Designing a minibinder against phosphoribosylpyrophosphate synthetase

The target is phosphoribosylpyrophosphate synthetase from Candidatus Muproteobacteria, possibly just one domain of it.

Target sequence: MDVMSVNRYETVTEAVQALKARGYAIAFEPVHAGLFDPQRGTIVDAPALQLVEFHRFEGETDPDDMAVIYVFEARDGRRGYVIDAYGPYADPLLGELLTRLGAGASP

Starting binder: SRRRRLRRAARLAREHAEYLEEEMAGEVSPAVRAQMLRNFAAWLERLLARGDDDPLDRYFDLDEGRSPADVYREFEAARRAHRRRLRRLAQ

Predicted starting complex, target first:
Amino acid sequence: MDVMSVNRYETVTEAVQALKARGYAIAFEPVHAGLFDPQRGTIVDAPALQLVEFHRFEGETDPDDMAVIYVFEARDGRRGYVIDAYGPYADPLLGELLTRLGAGASP
Amino acid sequence: SRRRRLRRAARLAREHAEYLEEEMAGEVSPAVRAQMLRNFAAWLERLLARGDDDPLDRYFDLDEGRSPADVYREFEAARRAHRRRLRRLAQ
Repeated sequence: MDVMSVNRYETVTEAVQALKARGYAIAFEPVHAGLFDPQRGTIVDAPALQLVEFHRFEGETDPDDMAVIYVFEARDGRRGYVIDAYGPYADPLLGELLTRLGAGASP
Repeated sequence: SRRRRLRRAARLAREHAEYLEEEMAGEVSPAVRAQMLRNFAAWLERLLARGDDDPLDRYFDLDEGRSPADVYREFEAARRAHRRRLRRLAQ
């Protein structure tokens, strides 16, 4: 089953706060091998990652307001998120990573 | 005209691909470079869809000094600034 946008939040900030309350507290950074955990200074390699859900925020008037939050679980139990734009400003490294993970509904 | 705008967008996309091959080969994988090209093409498509009077002319600088590489650098600067803003909003 493909991962789908589940967004119920009005703002990125509101969604991040809710995700942290659910235990998804790590602000991961995309790297070639997977996701970098800045708190631990280590990388979760792509095969150890699972995309759990994503939250898409669509701006009505300005494409610069379009954002997406990708929510991840690592095999070792770490839980976190990555915030990205979607469309032309999306991070190409994250886009390639998501393709490797087989995230079928993702841009 | 629509045909002129399409030719200009095609030229920008082609030269962008050449730029990526020249400047980014060895820095990022071919798959990442392909994604970079797709993102730039999407940006050009948004400019075309806006319907402004010939908006692509400013990106070629028909008067002087602006190249397809300059257009790409402007795009990348805007992209990086936007991503930084999103990160600050979340933290």

All structures and binding changes here are computational predictions, not experimental observations.

The first round substitutes Asn39Glu in the binder's second helix, and predicted binding is far weaker. Asn39 packs against target Pro88 and hydrogen bonds to the backbone of target Ala90, whereas the variant has no reliably modelled placement. Glutamate is longer, charged and unable to donate a hydrogen bond, so it probably suits this loop poorly. The starting design remains the running best.

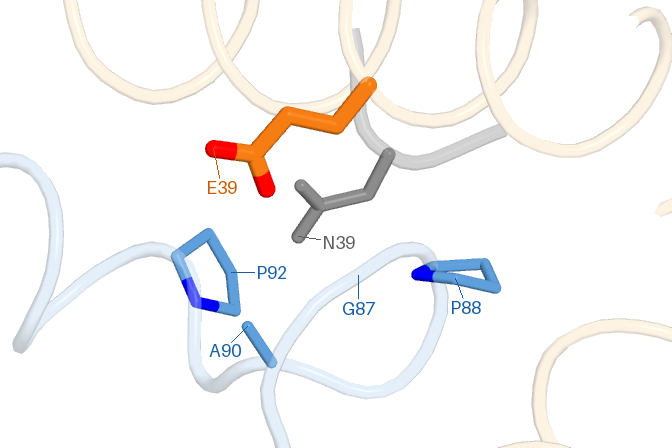
Asn39Glu laid onto the earlier pose near target Pro88 and Ala90, with the old side chain gray, the new one orange and target residues blue. In every panel, a dashed line is a polar contact in that particular model; the text follows the consensus of the predictions, so the two can differ.

Next comes Arg85Glu in the binder's fourth helix, which is predicted to be neutral. Arg85 forms a salt bridge with target Asp65 and a hydrogen bond to the backbone of target Asp64, while glutamate makes no lasting contact. Those interactions seem dispensable, perhaps because exposed polar groups are equally well served by water. Arg85 stays.

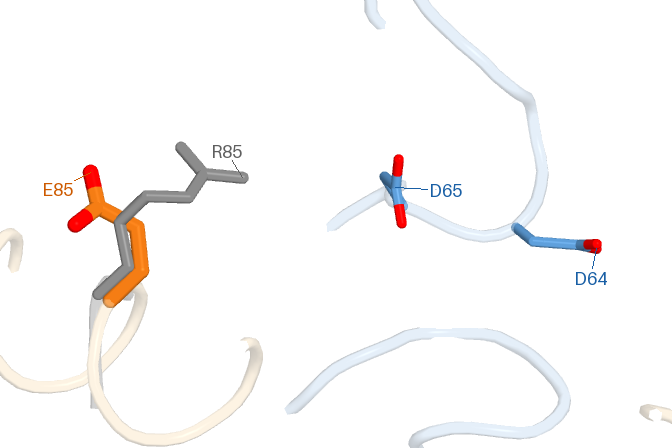
Arg85Glu with target Asp64 and Asp65.

Round three pairs Ala13Val in the binder's first helix with Asp54Gly in its third, and the pair is predicted to be beneficial. Neither position holds a contact with the target before or after, so the interface offers no explanation and the credit cannot be divided. Both enter the running best.

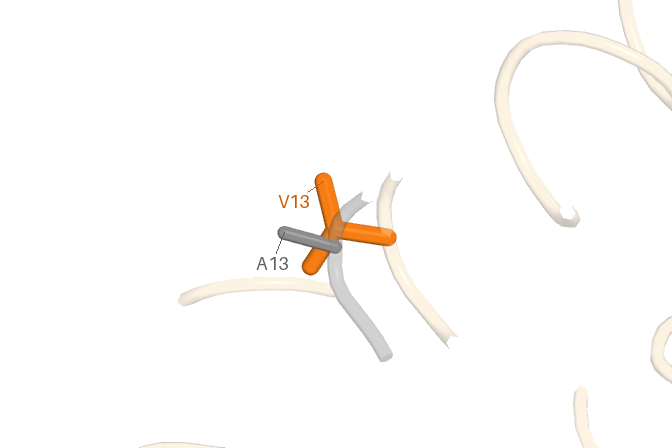
Ala13Val, with no target residue near enough to draw.

Gln35Arg and Leu48Val, both in the binder's second helix, together make predicted binding stronger. Gln35 only rests against target Pro92. Arginine also lies along target Gly95 and Glu96, hydrogen bonds to the Gly95 backbone and to Thr99, and forms a salt bridge with Glu96. Binder position 48 stays out of contact. Elsewhere, binder Arg38 pairs with target Glu96, while binder Asn39 loses its contacts. Arginine's reach along the target helix is the likelier cause of the gain, though this round does not isolate it. Both substitutions are kept.

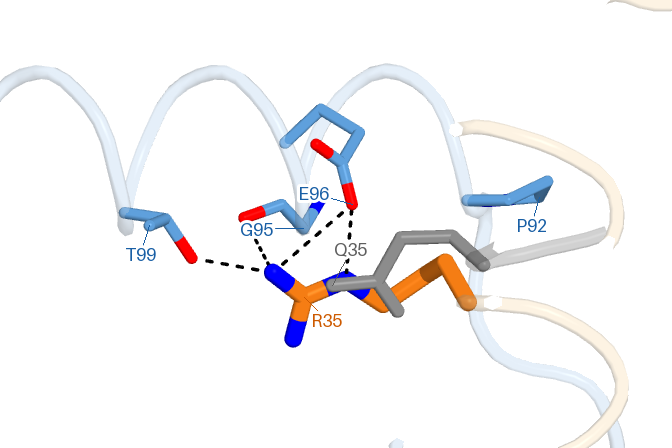
Gln35Arg with target Pro92, Gly95, Glu96 and Thr99.

Round five makes Arg35His alone, and it is predicted to be deleterious. Histidine still packs against target Pro92, Gly95 and Glu96, but the hydrogen bonds and salt bridge disappear, as does binder Arg38's pairing with target Glu96. Packing alone appears insufficient here, with the shorter, mostly uncharged ring unable to replace arginine's polar tip. Arg35 stays.

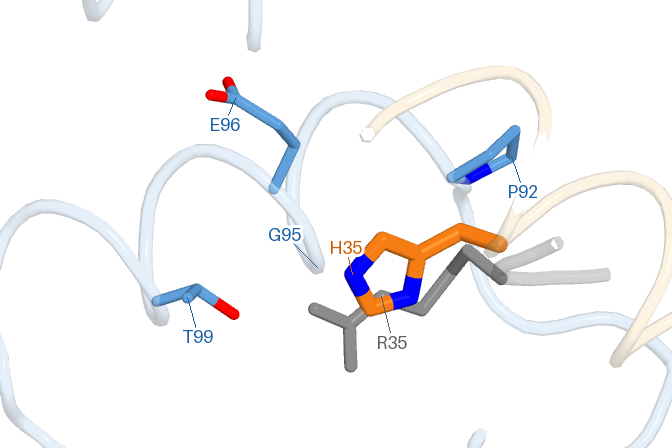
Arg35His with target Pro92, Gly95, Glu96 and Thr99.

Phe40Ile, again in the binder's second helix, is predicted to destabilize the complex severely. Phenylalanine only grazes target Pro88 and isoleucine packs against it, so the contacts do not account for the drop. Possibly the aromatic ring supports the binder's own core, which a smaller, beta-branched residue fills badly. Phe40 is retained.

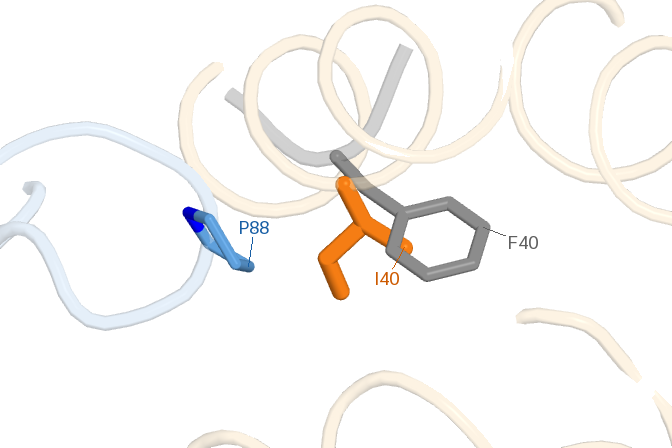
Phe40Ile with target Pro88.

In round seven, Leu62Gly in a binder loop is predicted to be advantageous. Neither residue has a steady target contact, but the interface shifts. Binder Asn39 regains its contacts with target Pro88 and Ala90, while binder Arg35 and Arg38 lose their salt bridges to target Glu96. Glycine may let the loop relax and the helices settle differently, and those salt bridges are apparently not essential. This becomes the running best.

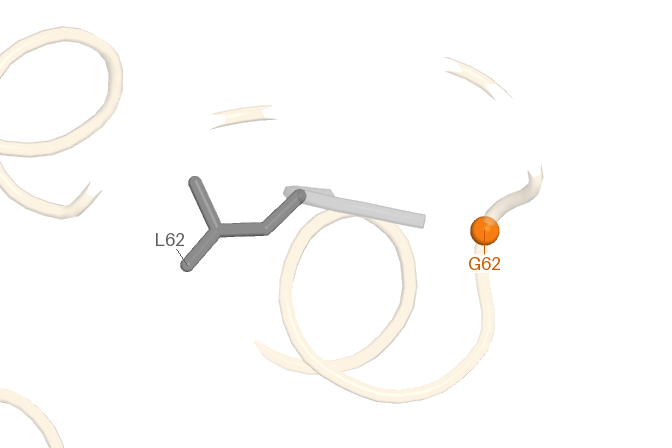
Leu62Gly with the old binder laid onto the new pose and no target residue near enough to draw.

Arg7Glu in the binder's first helix leaves predicted binding about the same. Neither side chain engages the target, which may be why a charge reversal matters so little. The substitution is not adopted.

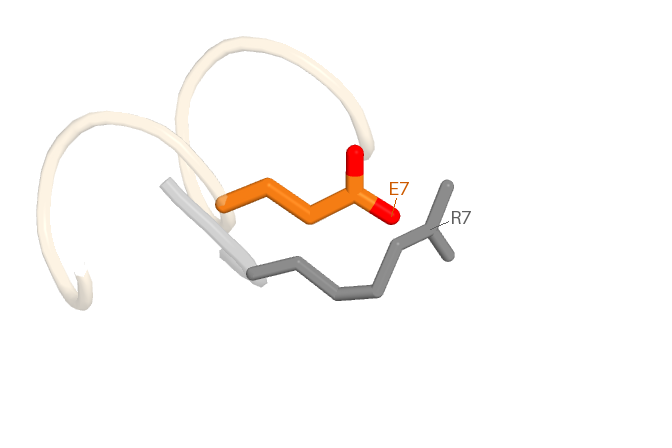
Arg7Glu, with no target residue near enough to draw.

Phe75Tyr, in the binder's fourth helix, is predicted to be tolerated, with no clear gain. Phenylalanine packs against target Pro88 and Tyr89. Tyrosine keeps the Tyr89 contact and trades the Pro88 packing for a hydrogen bond to that residue's backbone. The exchange looks roughly even, so Phe75 stays.

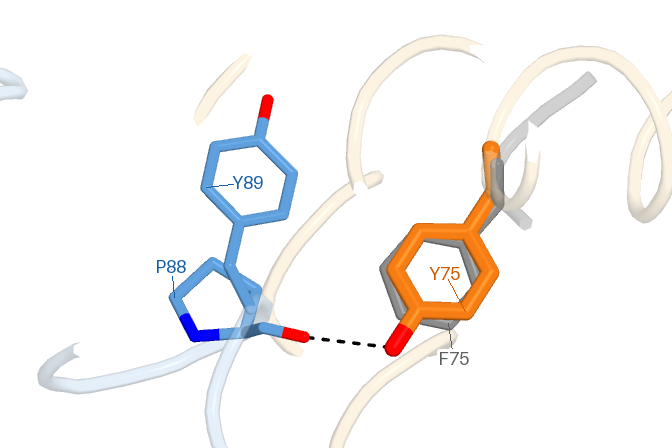
Phe75Tyr with target Pro88 and Tyr89.

Round ten brings Arg87Phe in the same helix, and the variant is level with the running best by the score. Arginine has no lasting target contact, while phenylalanine packs against target Ile83. Meanwhile binder Ala90 loses its packing on target Val16, which may offset the added hydrophobic contact. Arg87 remains.

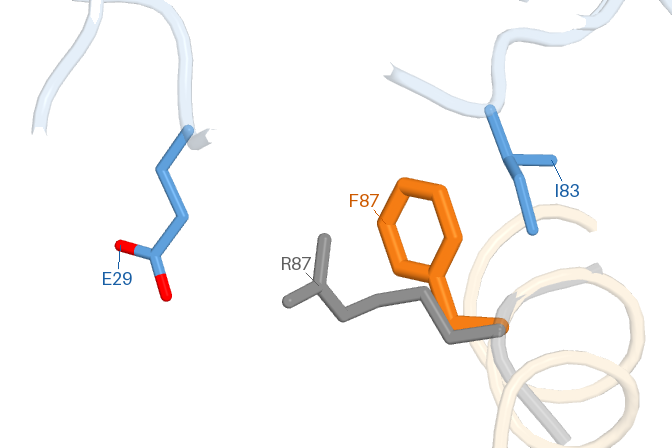
Arg87Phe with target Glu29 and Ile83.

The double substitution Arg83Tyr and Leu86Asn, also in the fourth helix, is predicted to be highly damaging. In the running best, binder Arg83 forms salt bridges with target Asp84 and Asp91, and binder Leu86 packs against Ile83, Asp84 and Ala85 on a target strand. The variant yields no trustworthy docked arrangement. Removing a complementary charge or putting a polar amide on a largely nonpolar patch could each be responsible. Neither substitution is kept.

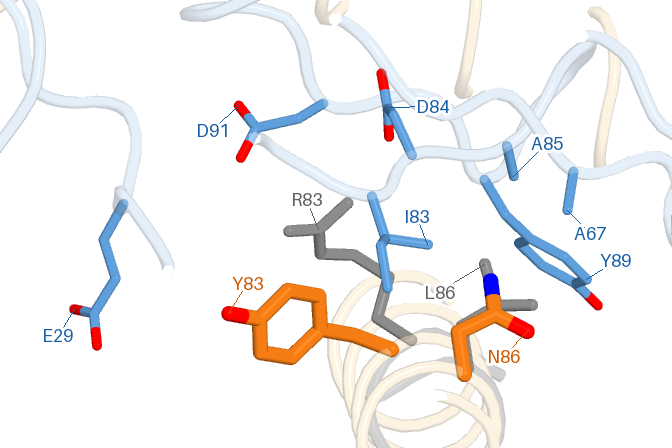
Arg83Tyr and Leu86Asn with target Ala67, Ile83, Asp84, Ala85 and Asp91.

Arg79Lys is predicted to be neutral. Both residues pack against target Tyr89 from the binder's fourth helix, suggesting that a long aliphatic stem serves here whichever basic group caps it. The running best keeps Arg79.

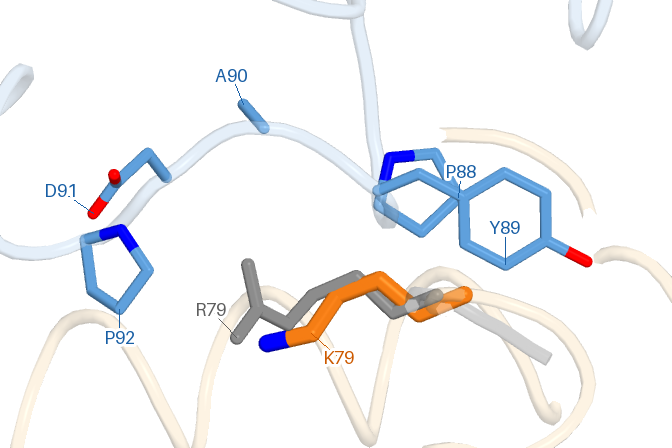
Arg79Lys with the target loop from Pro88 to Pro92.

With His16Val in the binder's first helix, round thirteen is predicted to stabilize the complex. Neither residue contacts the target steadily. Binder Leu86 adds packing on target Ala67, while binder Arg83 loses its salt bridge to target Asp84. These shifts do not clearly explain the gain, which may arise within the binder's fold. Val16 joins the running best.

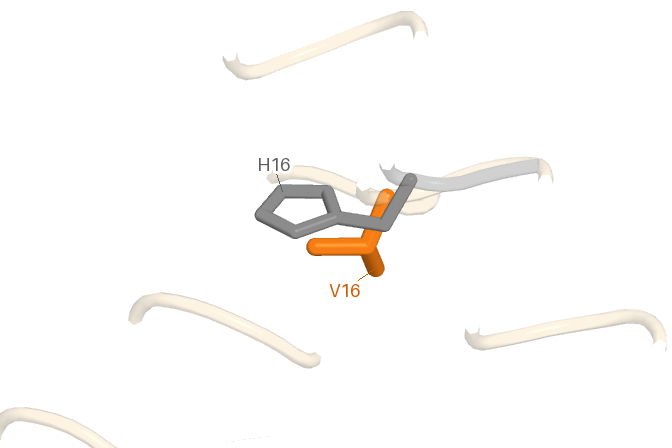
His16Val, with no target residue near enough to draw.

Arg35Thr combined with Arg46Asn, both in the binder's second helix, is inferior by the score. Threonine retains only the packing on target Pro92, giving up the hydrogen bonds to target Gly95 and Thr99. Binder Arg46 packs against target Pro88 and forms a salt bridge with target Asp64, whereas asparagine merely brushes Pro88. Lost reach fits the earlier histidine result at position 35, but either substitution could contribute. Both arginines stay.

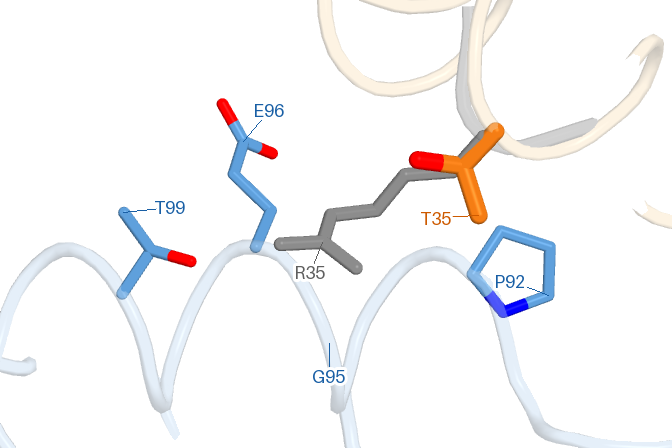
Arg35Thr with target Pro92, Gly95, Glu96 and Thr99.

For Trp43Ile in the binder's second helix plus Ala78Pro in its fourth, predicted binding is much weaker. Trp43 and Ala78 both pack against target Tyr89. Isoleucine keeps that contact and also touches target Pro88, but proline has no steady contact. Binder Asn39 loses its hydrogen bond and binder Arg46 its salt bridge. Proline may distort the helix, and the smaller isoleucine may leave a gap; their effects cannot be separated. The pair is dropped.

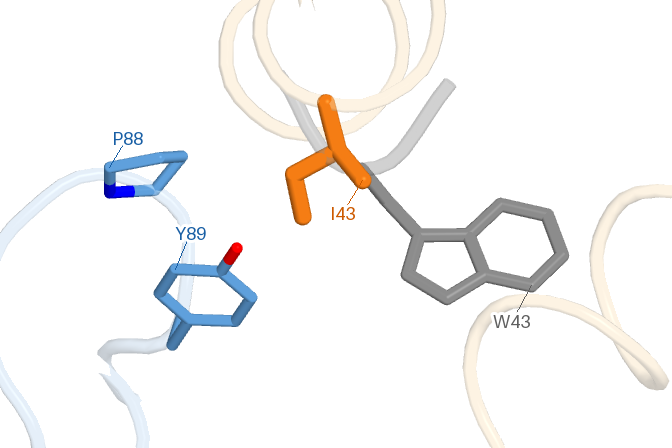
Trp43Ile with target Pro88 and Tyr89.

Round sixteen combines Ala31Lys in the binder's second helix with Arg79Val in its fourth, and is predicted to be deleterious. Lysine packs against target Glu96, which alanine hardly reaches. Valine still touches target Tyr89, but binder Phe75 and Ala78 no longer do. Since lysine is tolerated at position 79, a short, branched residue there may loosen the packing around Tyr89, although Lys31 cannot be ruled out. Neither is carried forward.

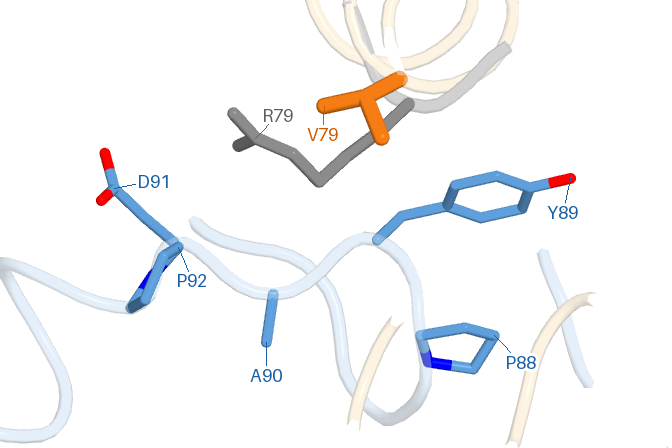
Arg79Val with the target loop from Pro88 to Pro92.

The overall best is the design from round thirteen, carrying Ala13Val, His16Val, Gln35Arg, Leu48Val, Asp54Gly and Leu62Gly. Its interface is confidently modelled, and its predicted binding is far stronger than the starting design's.

Final binder: SRRRRLRRAARLVREVAEYLEEEMAGEVSPAVRARMLRNFAAWLERLVARGDDGPLDRYFDGDEGRSPADVYREFEAARRAHRRRLRRLAQ

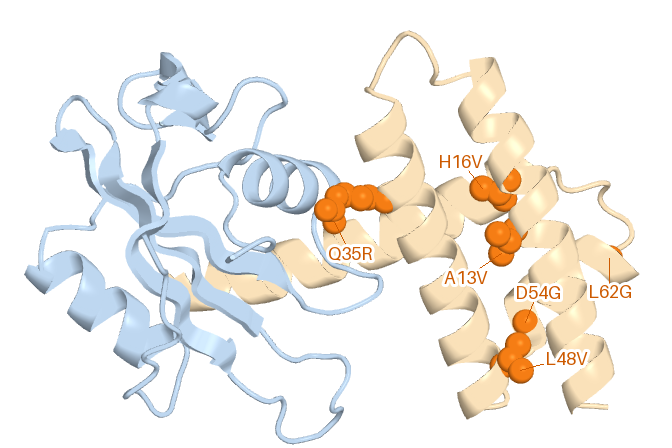
The final complex, with the target pale blue, the binder pale orange and side chains that differ from the start as orange spheres.

The predictions favor a binder whose second and fourth helices enclose target Pro88 and Tyr89. That means an aromatic ring at binder position 75 (phenylalanine or tyrosine) and a neutral amide at 39 for the target Ala90 backbone, and probably also bulky Trp43, small Ala78 and a long side chain at 79. At binder position 35 they favor arginine, which reaches target Gly95 and Thr99. The best model also sets hydrophobic Leu86 against the target strand around Ile83, and meets target Asp62, Asp64 and Asp91 with binder Arg46, Arg50 and Arg83, though none of these is tested alone.

On the binder, the predictions argue against glutamate at 39, isoleucine at 40 and shorter residues at 35 and, less certainly, against proline at 78 or losing Arg83 and Leu86 together. Extra contacts from Tyr75 or Phe87 bring no clear predicted benefit, whereas Gly62 and Val16 do, so binder positions away from the target deserve attention too.